Side-chain preferences at a nanobody interface with a DUF3227 protein

The starting design is a 123-residue nanobody (VHH) that sits against a helical, largely hydrophobic surface of its target, a DUF3227 domain-containing protein from a Candidatus Bathyarchaeota archaeon.

Target sequence: MVSIFVPNSTHSINDSTDILLEVFRWAFRRIVCSSLGESAGEAVIFFIKETLRRDPIEVLWENPRAVYDEMVRLFGEGTKILISILILNINREYGLSMDPEYFLELMCNGGQSAINEIRSFIESVAKARGGR

Starting nanobody: QVQLVESGGGLVQAGGSLRLSCAASGRTSSILFVGWFRQAPGKERESVAAIALISGVTHYADSVKGRFTISRDNSKNTVYLQMNSLKPEDTAVYYCAALAIDDDYYNTVKTYWGQGTQVTVSS

In silico complex, binder last:
Amino acid sequence: MVSIFVPNSTHSINDSTDILLEVFRWAFRRIVCSSLGESAGEAVIFFIKETLRRDPIEVLWENPRAVYDEMVRLFGEGTKILISILILNINREYGLSMDPEYFLELMCNGGQSAINEIRSFIESVAKARGGR
Amino acid sequence: QVQLVESGGGLVQAGGSLRLSCAASGRTSSILFVGWFRQAPGKERESVAAIALISGVTHYADSVKGRFTISRDNSKNTVYLQMNSLKPEDTAVYYCAALAIDDDYYNTVKTYWGQGTQVTVSS
């Protein structure tokens, strides 16, 4: 039923999350490409997206273990090394101090407390972003 | 640690086919994926196709989907790019590249590039 007025949308809590994730997606892509090189970085992002069939950043927010599991399917033993390199470069770029081994434990845990810690890290990256 | 050698480039008429090969040597078990890239004169290098060697998952640029096929022969440590229905727009130098684990620097990763092979598609 479309009346002569179209209701203006109301903002939902997910609007602020969508903005946060857009900022993190930009930062993540920048870090991956600077860490691996532009071409290799683009390929890694694409492989992860293809095997997840969803945006990797959205899945990371919702279910970090799923991202980890699909990266293991793609890259096997190289997964932990890739993630560790990315975390170290994120720390360097944004002045953070996440331990890569601890981050890997959070991704594999699957519990809500671990998910909340990963979300807090994502927020920290998004808040710390600069013009790099 | 990893060396890549491309072959198979050349001159072909529009509508024709070529198969490029990327032979890997050295620490080939450390390779995570291989990609084909191309650079036309005056343009930036762009991704064409890639294959994750462990899983076999492939990726293609939109401009080549349905015409190009990337494949692997792990027994020969070789990745192929079958290019069908070639267009003048496909004219470029084609490079293969491998992303590999490099244990020499505390388990880092490095990208290794081949020398490039010229593909010219005449109209």

Numbering is sequential along each chain and follows no antibody scheme. In CDR1, Phe33 lies across target Ala40, Ala43, Val44 and Phe47, while Leu32 meets target Leu82. CDR2 covers target Phe46, Phe47, Leu74 and Phe75, CDR3 reaches target Leu36, Ile81, Leu82 and Ile85, and framework Phe37 rests on target Ser39. Every structure and every effect on binding described here is a computational prediction, not a measurement.

1. Predicted binding strength for F33A+T111I is far lower than for the starting design. The mutations remove the ring that spans target Ala40, Ala43, Val44 and Phe47, and replace the CDR3 threonine that hydrogen-bonds to the backbone of target Leu36. The variant cannot be placed reliably on the target, and either loss could be responsible.

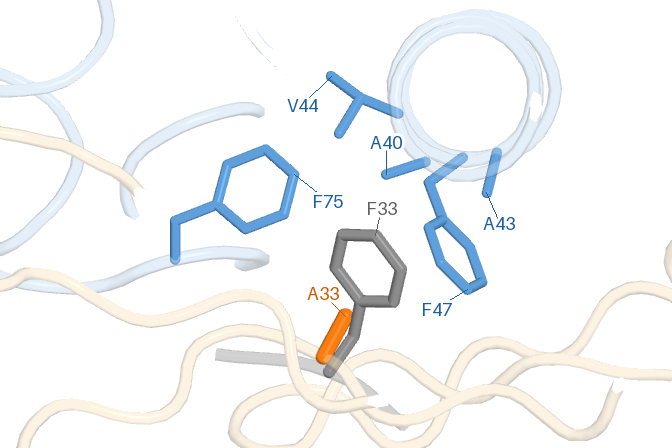
F33A beside target Ala40, Ala43, Val44 and Phe47, with the old side chain gray, the new one orange and target residues blue. Here and below, any dashes link polar atoms that lie close in one sampled model; the discussion ignores those that don't recur across predictions.

2. The computed change in binding for V57I+V109H is a decrease. In CDR2, position 57 exchanges target Leu74 for Phe47. In CDR3, Val109 touches target Leu36, Leu82 and Ile85, whereas histidine retains only Leu36, and binder Leu32 also loses target Leu82. A polar ring may suit this aliphatic patch poorly, although the two mutations are not separated.

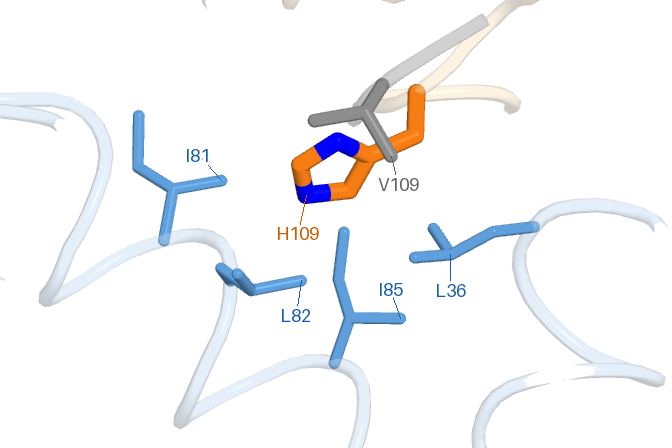
V109H beside target Leu36, Ile81, Leu82 and Ile85.

3. F33L is predicted to be roughly neutral for binding and is not carried forward. Leucine keeps target Phe47 but gives up Ala40, Ala43 and Val44, while binder Leu32 and Val109 both lose target Leu82. That these losses cost so little suggests that hydrophobic contact with target Phe47 is an important part of this position's role.

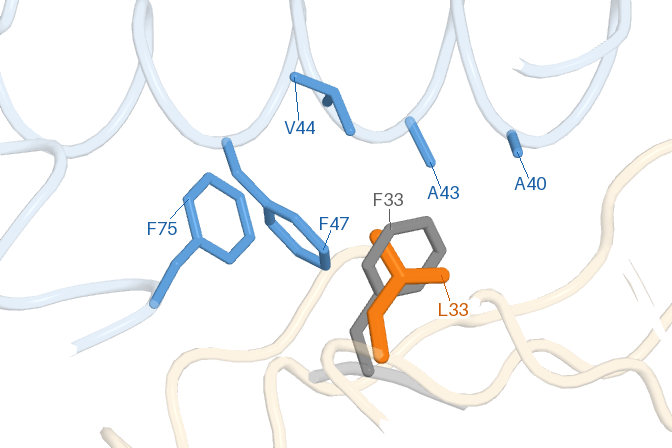
F33L with target Ala40, Ala43, Val44 and Phe47.

4. Relative to the starting design, S55N is predicted to strongly disfavor complex formation. Ser55 in CDR2 only grazes target Arg73 and Leu74, and the variant has no dependable binding pose. Such light contact does not explain the result, though the loop may need a small residue here.

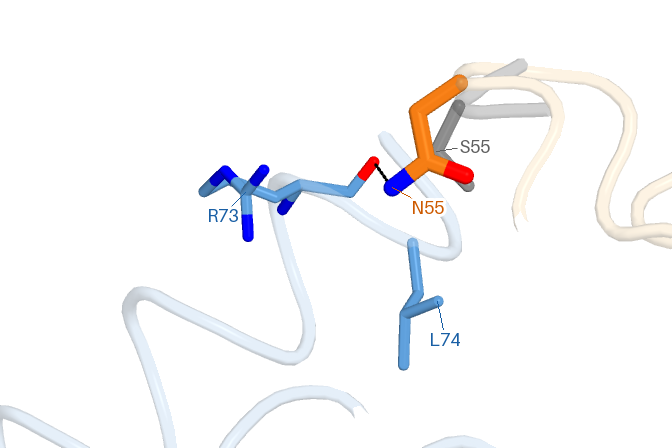
S55N near target Arg73 and Leu74.

5. In the presence of A50I+L99M, modelled binding appears diminished. Ile50 in CDR2 adds target Ala43 to the existing Phe47 contact, and Met99 in CDR3 settles against target Leu36 and Ala40, which leucine only brushes. However, binder Leu32 and Val109 lose target Leu82, and binder Thr111 loses its hydrogen bond. The new side chains may gain local packing at the expense of the wider fit.

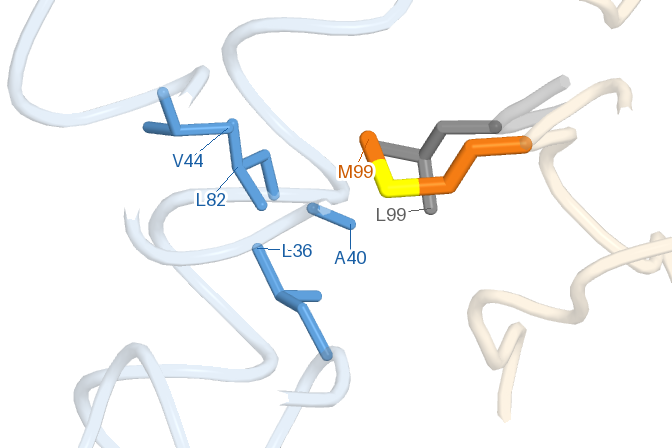
L99M among target Leu36, Ala40, Val44 and Leu82.

6. The predicted consequence of I54L is strengthened binding, and this variant becomes the best design so far. The CDR2 side chain moves from target Phe75 to Leu74, and binder Val57 gains target Glu50. Meanwhile, binder Ala50 loses target Phe47, binder Val109 loses target Leu82, and the hydrogen bond from binder Thr111 disappears. Moving the side-chain branch away from the backbone may seat CDR2 well enough to outweigh those losses.

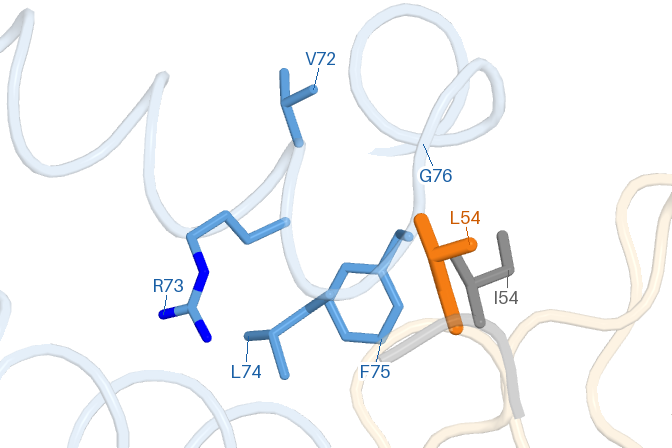
I54L beside target Arg73, Leu74 and Phe75.

7. Predicted binding strength for H59Y+V109F is far higher than for the best design so far, and both mutations are kept alongside I54L. Tyr59 in CDR2 rests on target Phe46, as histidine does. Binder Val109, by now packed only against target Ile85, gives way to a ring that also reaches Leu36, Ile81 and Leu82. Fuller coverage of this hydrophobic patch is a plausible cause, but this step cannot divide the credit.

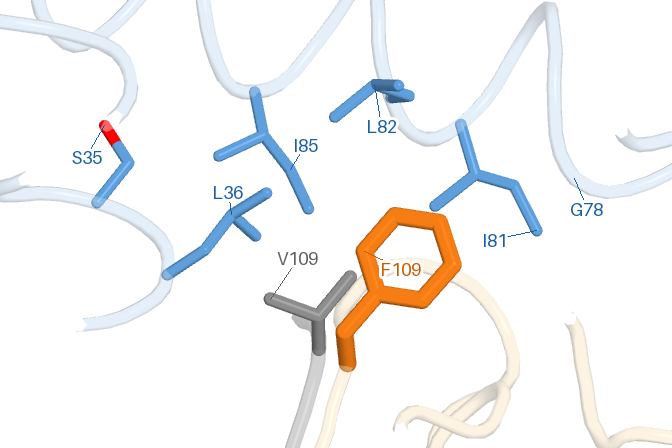
V109F among target Leu36, Ile81, Leu82 and Ile85.

8. Relative to the best design so far, F33A+L54I is expected to disfavor complex formation severely. It strips away the CDR1 ring lying on the target helix from Ala40 to Phe47 and reverses the favorable mutation beside target Leu74. No reliable pose emerges, and both changes may contribute.

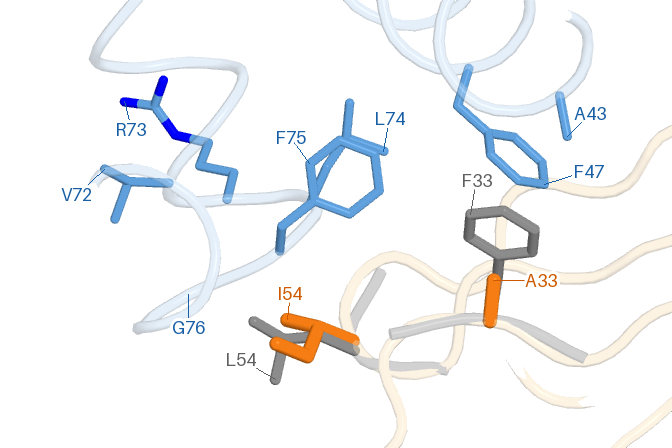
F33A+L54I laid onto the earlier design's pose, with target Ala43, Phe47, Leu74 and Phe75.

9. With S55R+F109Y, predicted binding appears greatly diminished. Binder Ser55, now against target Leu74, becomes long and charged, while binder Phe109 acquires a hydroxyl amid target Leu36, Ile81, Leu82 and Ile85. Crowding at the first site or burial of a polar group at the second could be costly, but the variant's placement is too uncertain to tell.

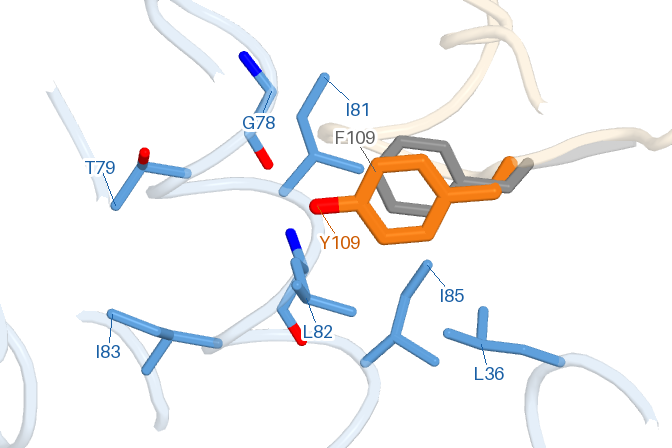
F109Y laid onto the earlier design's pose, with target Leu36, Ile81, Leu82 and Ile85.

10. The computed consequence of I51D+I101S is much weaker binding. Ile51 in CDR2 lightly touches target Phe47, and Ile101 in CDR3 lies against target Gly78 and Ile81, but neither replacement holds a steady contact. The nanobody shifts, separating its Leu99 from target Ala40 and its Phe109 from target Leu36 and Leu82. The polar replacements may remove both direct packing and internal support for the loops.

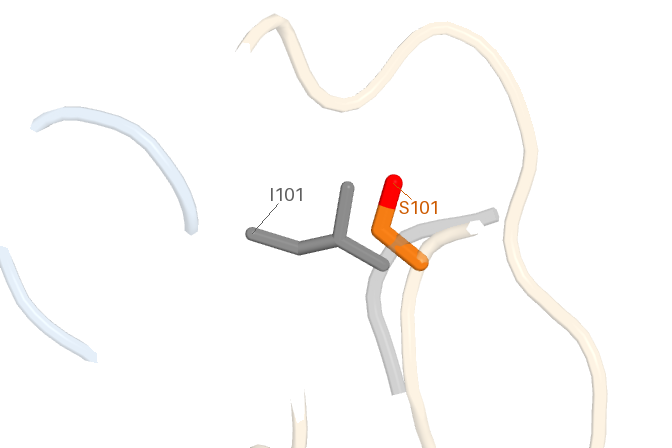
I101S with the old binder laid onto the new pose and no target residue near enough to draw.

11. Binding strength for V57A+Y59H is predicted to fall far below that of the best design so far. Binder Ala57 keeps target Phe47 but no longer reaches Leu74. Binder His59 retains target Phe46 and adds Phe47, evidently without compensating. The smaller side chains probably cover this hydrophobic surface less completely.

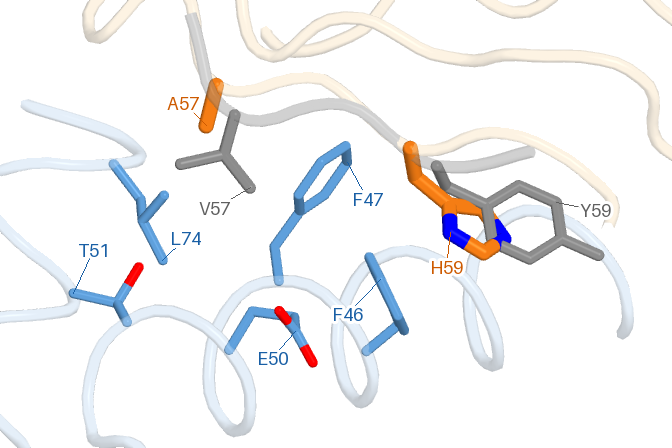
V57A+Y59H beside target Phe46, Phe47, Glu50 and Leu74.

12. The predicted change in binding for F33E+V57A is a large decrease. A carboxylate replaces the ring facing target Ala40, Ala43, Val44 and Phe47, and the valine against target Phe47 and Leu74 is shortened. No trustworthy pose results. Burying a charge on a nonpolar helix face is likely unfavorable, though V57A may share the blame.

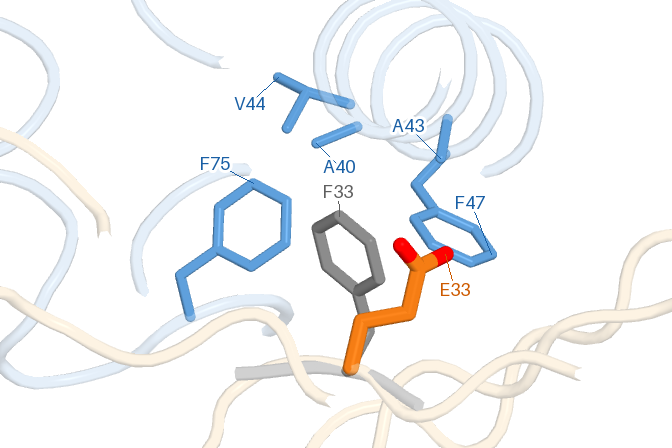
F33E laid onto the earlier design's pose, with target Ala40, Ala43, Val44 and Phe47.

13. F33I+Y59F is a large loss for predicted binding. Binder Ile33 keeps target Val44 and Phe47 and gains Phe75, but leaves Ala40 and Ala43. Binder Phe59 keeps target Phe46 and, like binder Ala50, gains target Phe47. Since leucine is tolerated at position 33 in step 3, loss of the ring is an incomplete explanation. Isoleucine's branching or the missing tyrosine hydroxyl may matter.

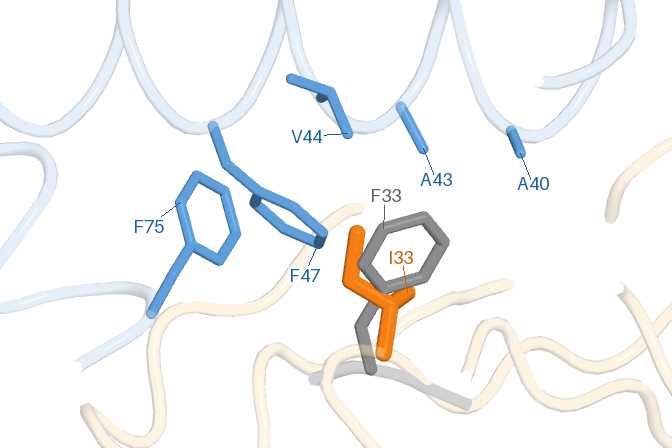
F33I with target Ala40, Ala43, Val44, Phe47 and Phe75.

14. Compared with the best design so far, Y106V+T108V is predicted to disfavor complex formation sharply. In CDR3, Tyr106 has no stable target contact and Thr108 only skims target Ile81 and Ile85, yet the variant cannot be positioned with confidence. The contacts do not explain this, and an altered loop shape is one possibility.

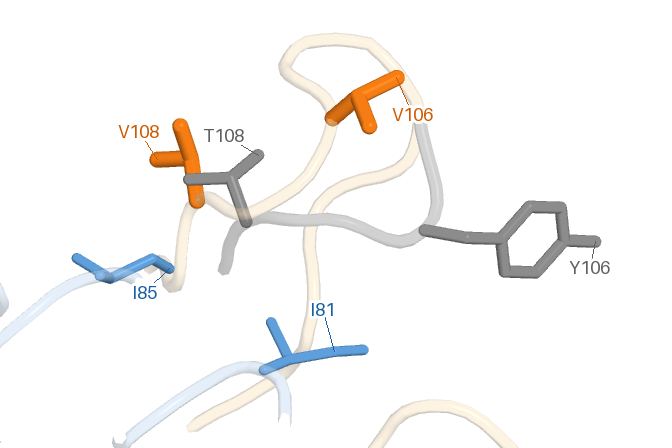
Y106V+T108V with target Ile81 and Ile85.

15. In the presence of A52V+Y59Q, computed binding appears reduced. Binder Val52 adds target Leu74 and Phe75 to alanine's contact with Phe47, and binder Gln59 touches target Phe47 as well as Phe46. Wider contact thus need not mean a better fit. The valine may crowd CDR2, or glutamine may substitute poorly for an aromatic ring.

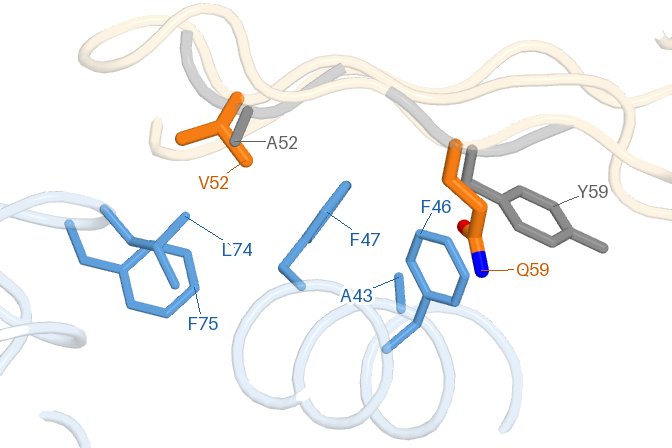
A52V+Y59Q beside target Phe46, Phe47, Leu74 and Phe75.

16. The expected consequence of T58A+Y106P is stronger binding, and both mutations are carried forward. Binder position 58 remains in marginal contact with target Phe46 and Phe47, while binder Pro106 just reaches target Ile81, where tyrosine has no steady partner. These contacts explain little. Proline may restrain CDR3 in a useful shape, but its effect is not isolated from that of T58A.

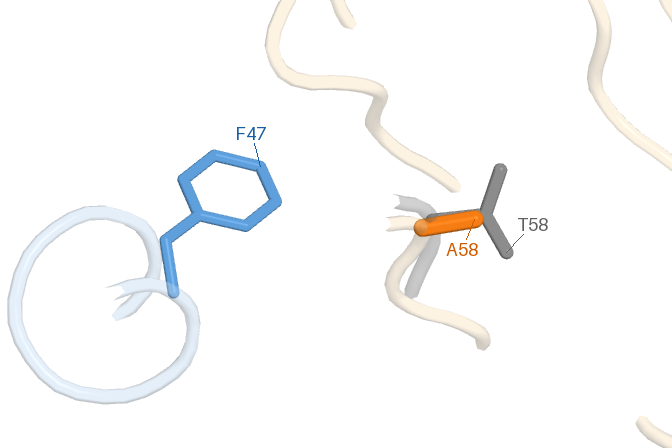
T58A near target Phe47.

17. Predicted binding strength for F109V is lower than for the best design so far. Valine retains target Leu82 and Ile85 but loses Leu36, Gly78 and Ile81, and renewed contact between binder Leu32 and target Leu82 does not make up the difference. This single reversion shows that binder Phe109 contributes in its own right, probably by filling space that valine cannot.

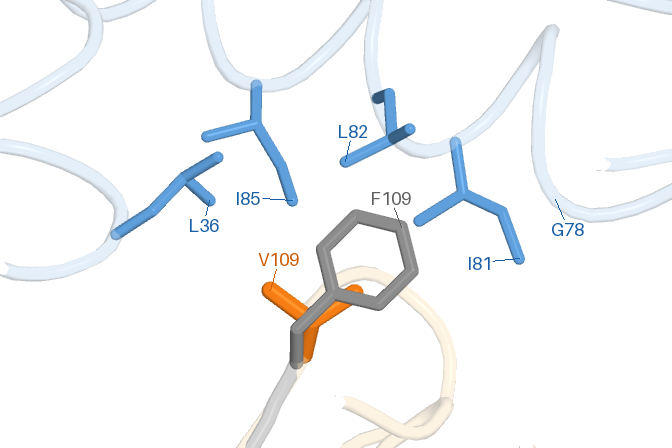
F109V among target Leu36, Gly78, Ile81, Leu82 and Ile85.

18. Relative to the best design so far, N107Y+T108S is predicted to disfavor complex formation. Both original CDR3 residues lie at the fringe of target Ile81 and Ile85. Binder Tyr107 packs against target Ile81, while binder Ser108 stays peripheral, so the contacts give no clear reason for the decline.

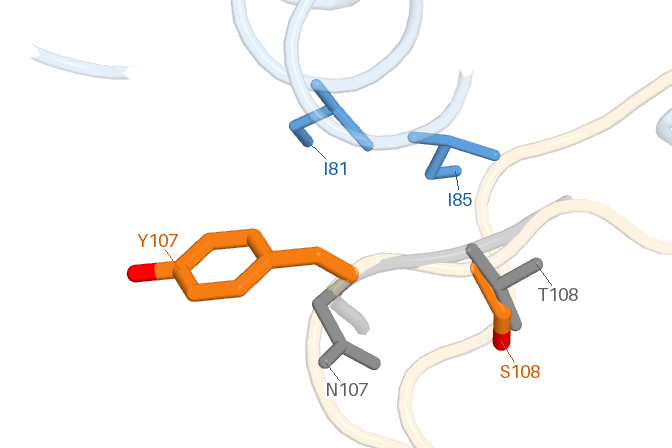
N107Y+T108S beside target Ile81 and Ile85.

The best design overall comes from step 16 and carries I54L+T58A+H59Y+Y106P+V109F. Its predicted binding is far better than that of the starting design, and its interface is modelled with confidence.

Final nanobody: QVQLVESGGGLVQAGGSLRLSCAASGRTSSILFVGWFRQAPGKERESVAAIALLSGVAYYADSVKGRFTISRDNSKNTVYLQMNSLKPEDTAVYYCAALAIDDDYPNTFKTYWGQGTQVTVSS

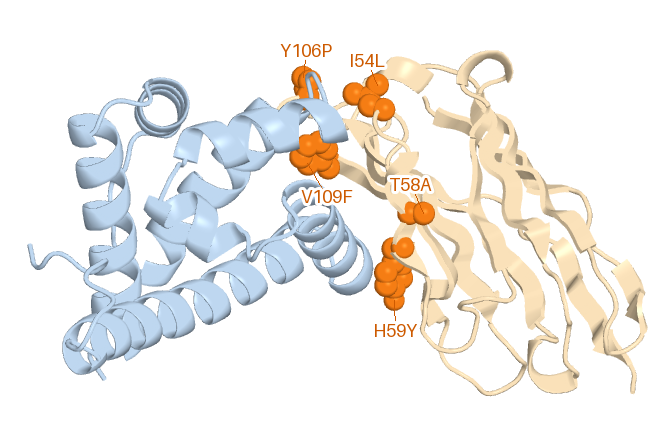
The whole final complex, with the target pale blue, the binder pale orange and side chains that differ from the start as orange spheres.

The predictions favor a binder that covers this target's hydrophobic surface with closely fitting side chains. In CDR3, the clearest preference is for phenylalanine at 109, spanning target Leu36, Gly78, Ile81, Leu82 and Ile85, accompanied by binder Leu99 on target Ala40 and binder Ile101 on target Ile81. In CDR1, position 33 suits a large nonpolar residue against target Phe47: phenylalanine, or leucine in the starting background. In CDR2, the favored arrangement has Leu54 on target Leu74 and Phe75, Val57 on target Phe47, Glu50 and Leu74, and Tyr59 on target Phe46, with small residues at binder positions 50, 52 and 55. Binder Ala58 and Pro106 are favored as a pair.

Single mutations argue against asparagine at binder position 55 and valine at 109. Less directly, paired mutations argue against alanine, glutamate or isoleucine at 33, a shortened side chain at 57, polar groups at 51, 101 or 109, and extra bulk at 50, 52 or 107, even where that bulk adds contact with the target.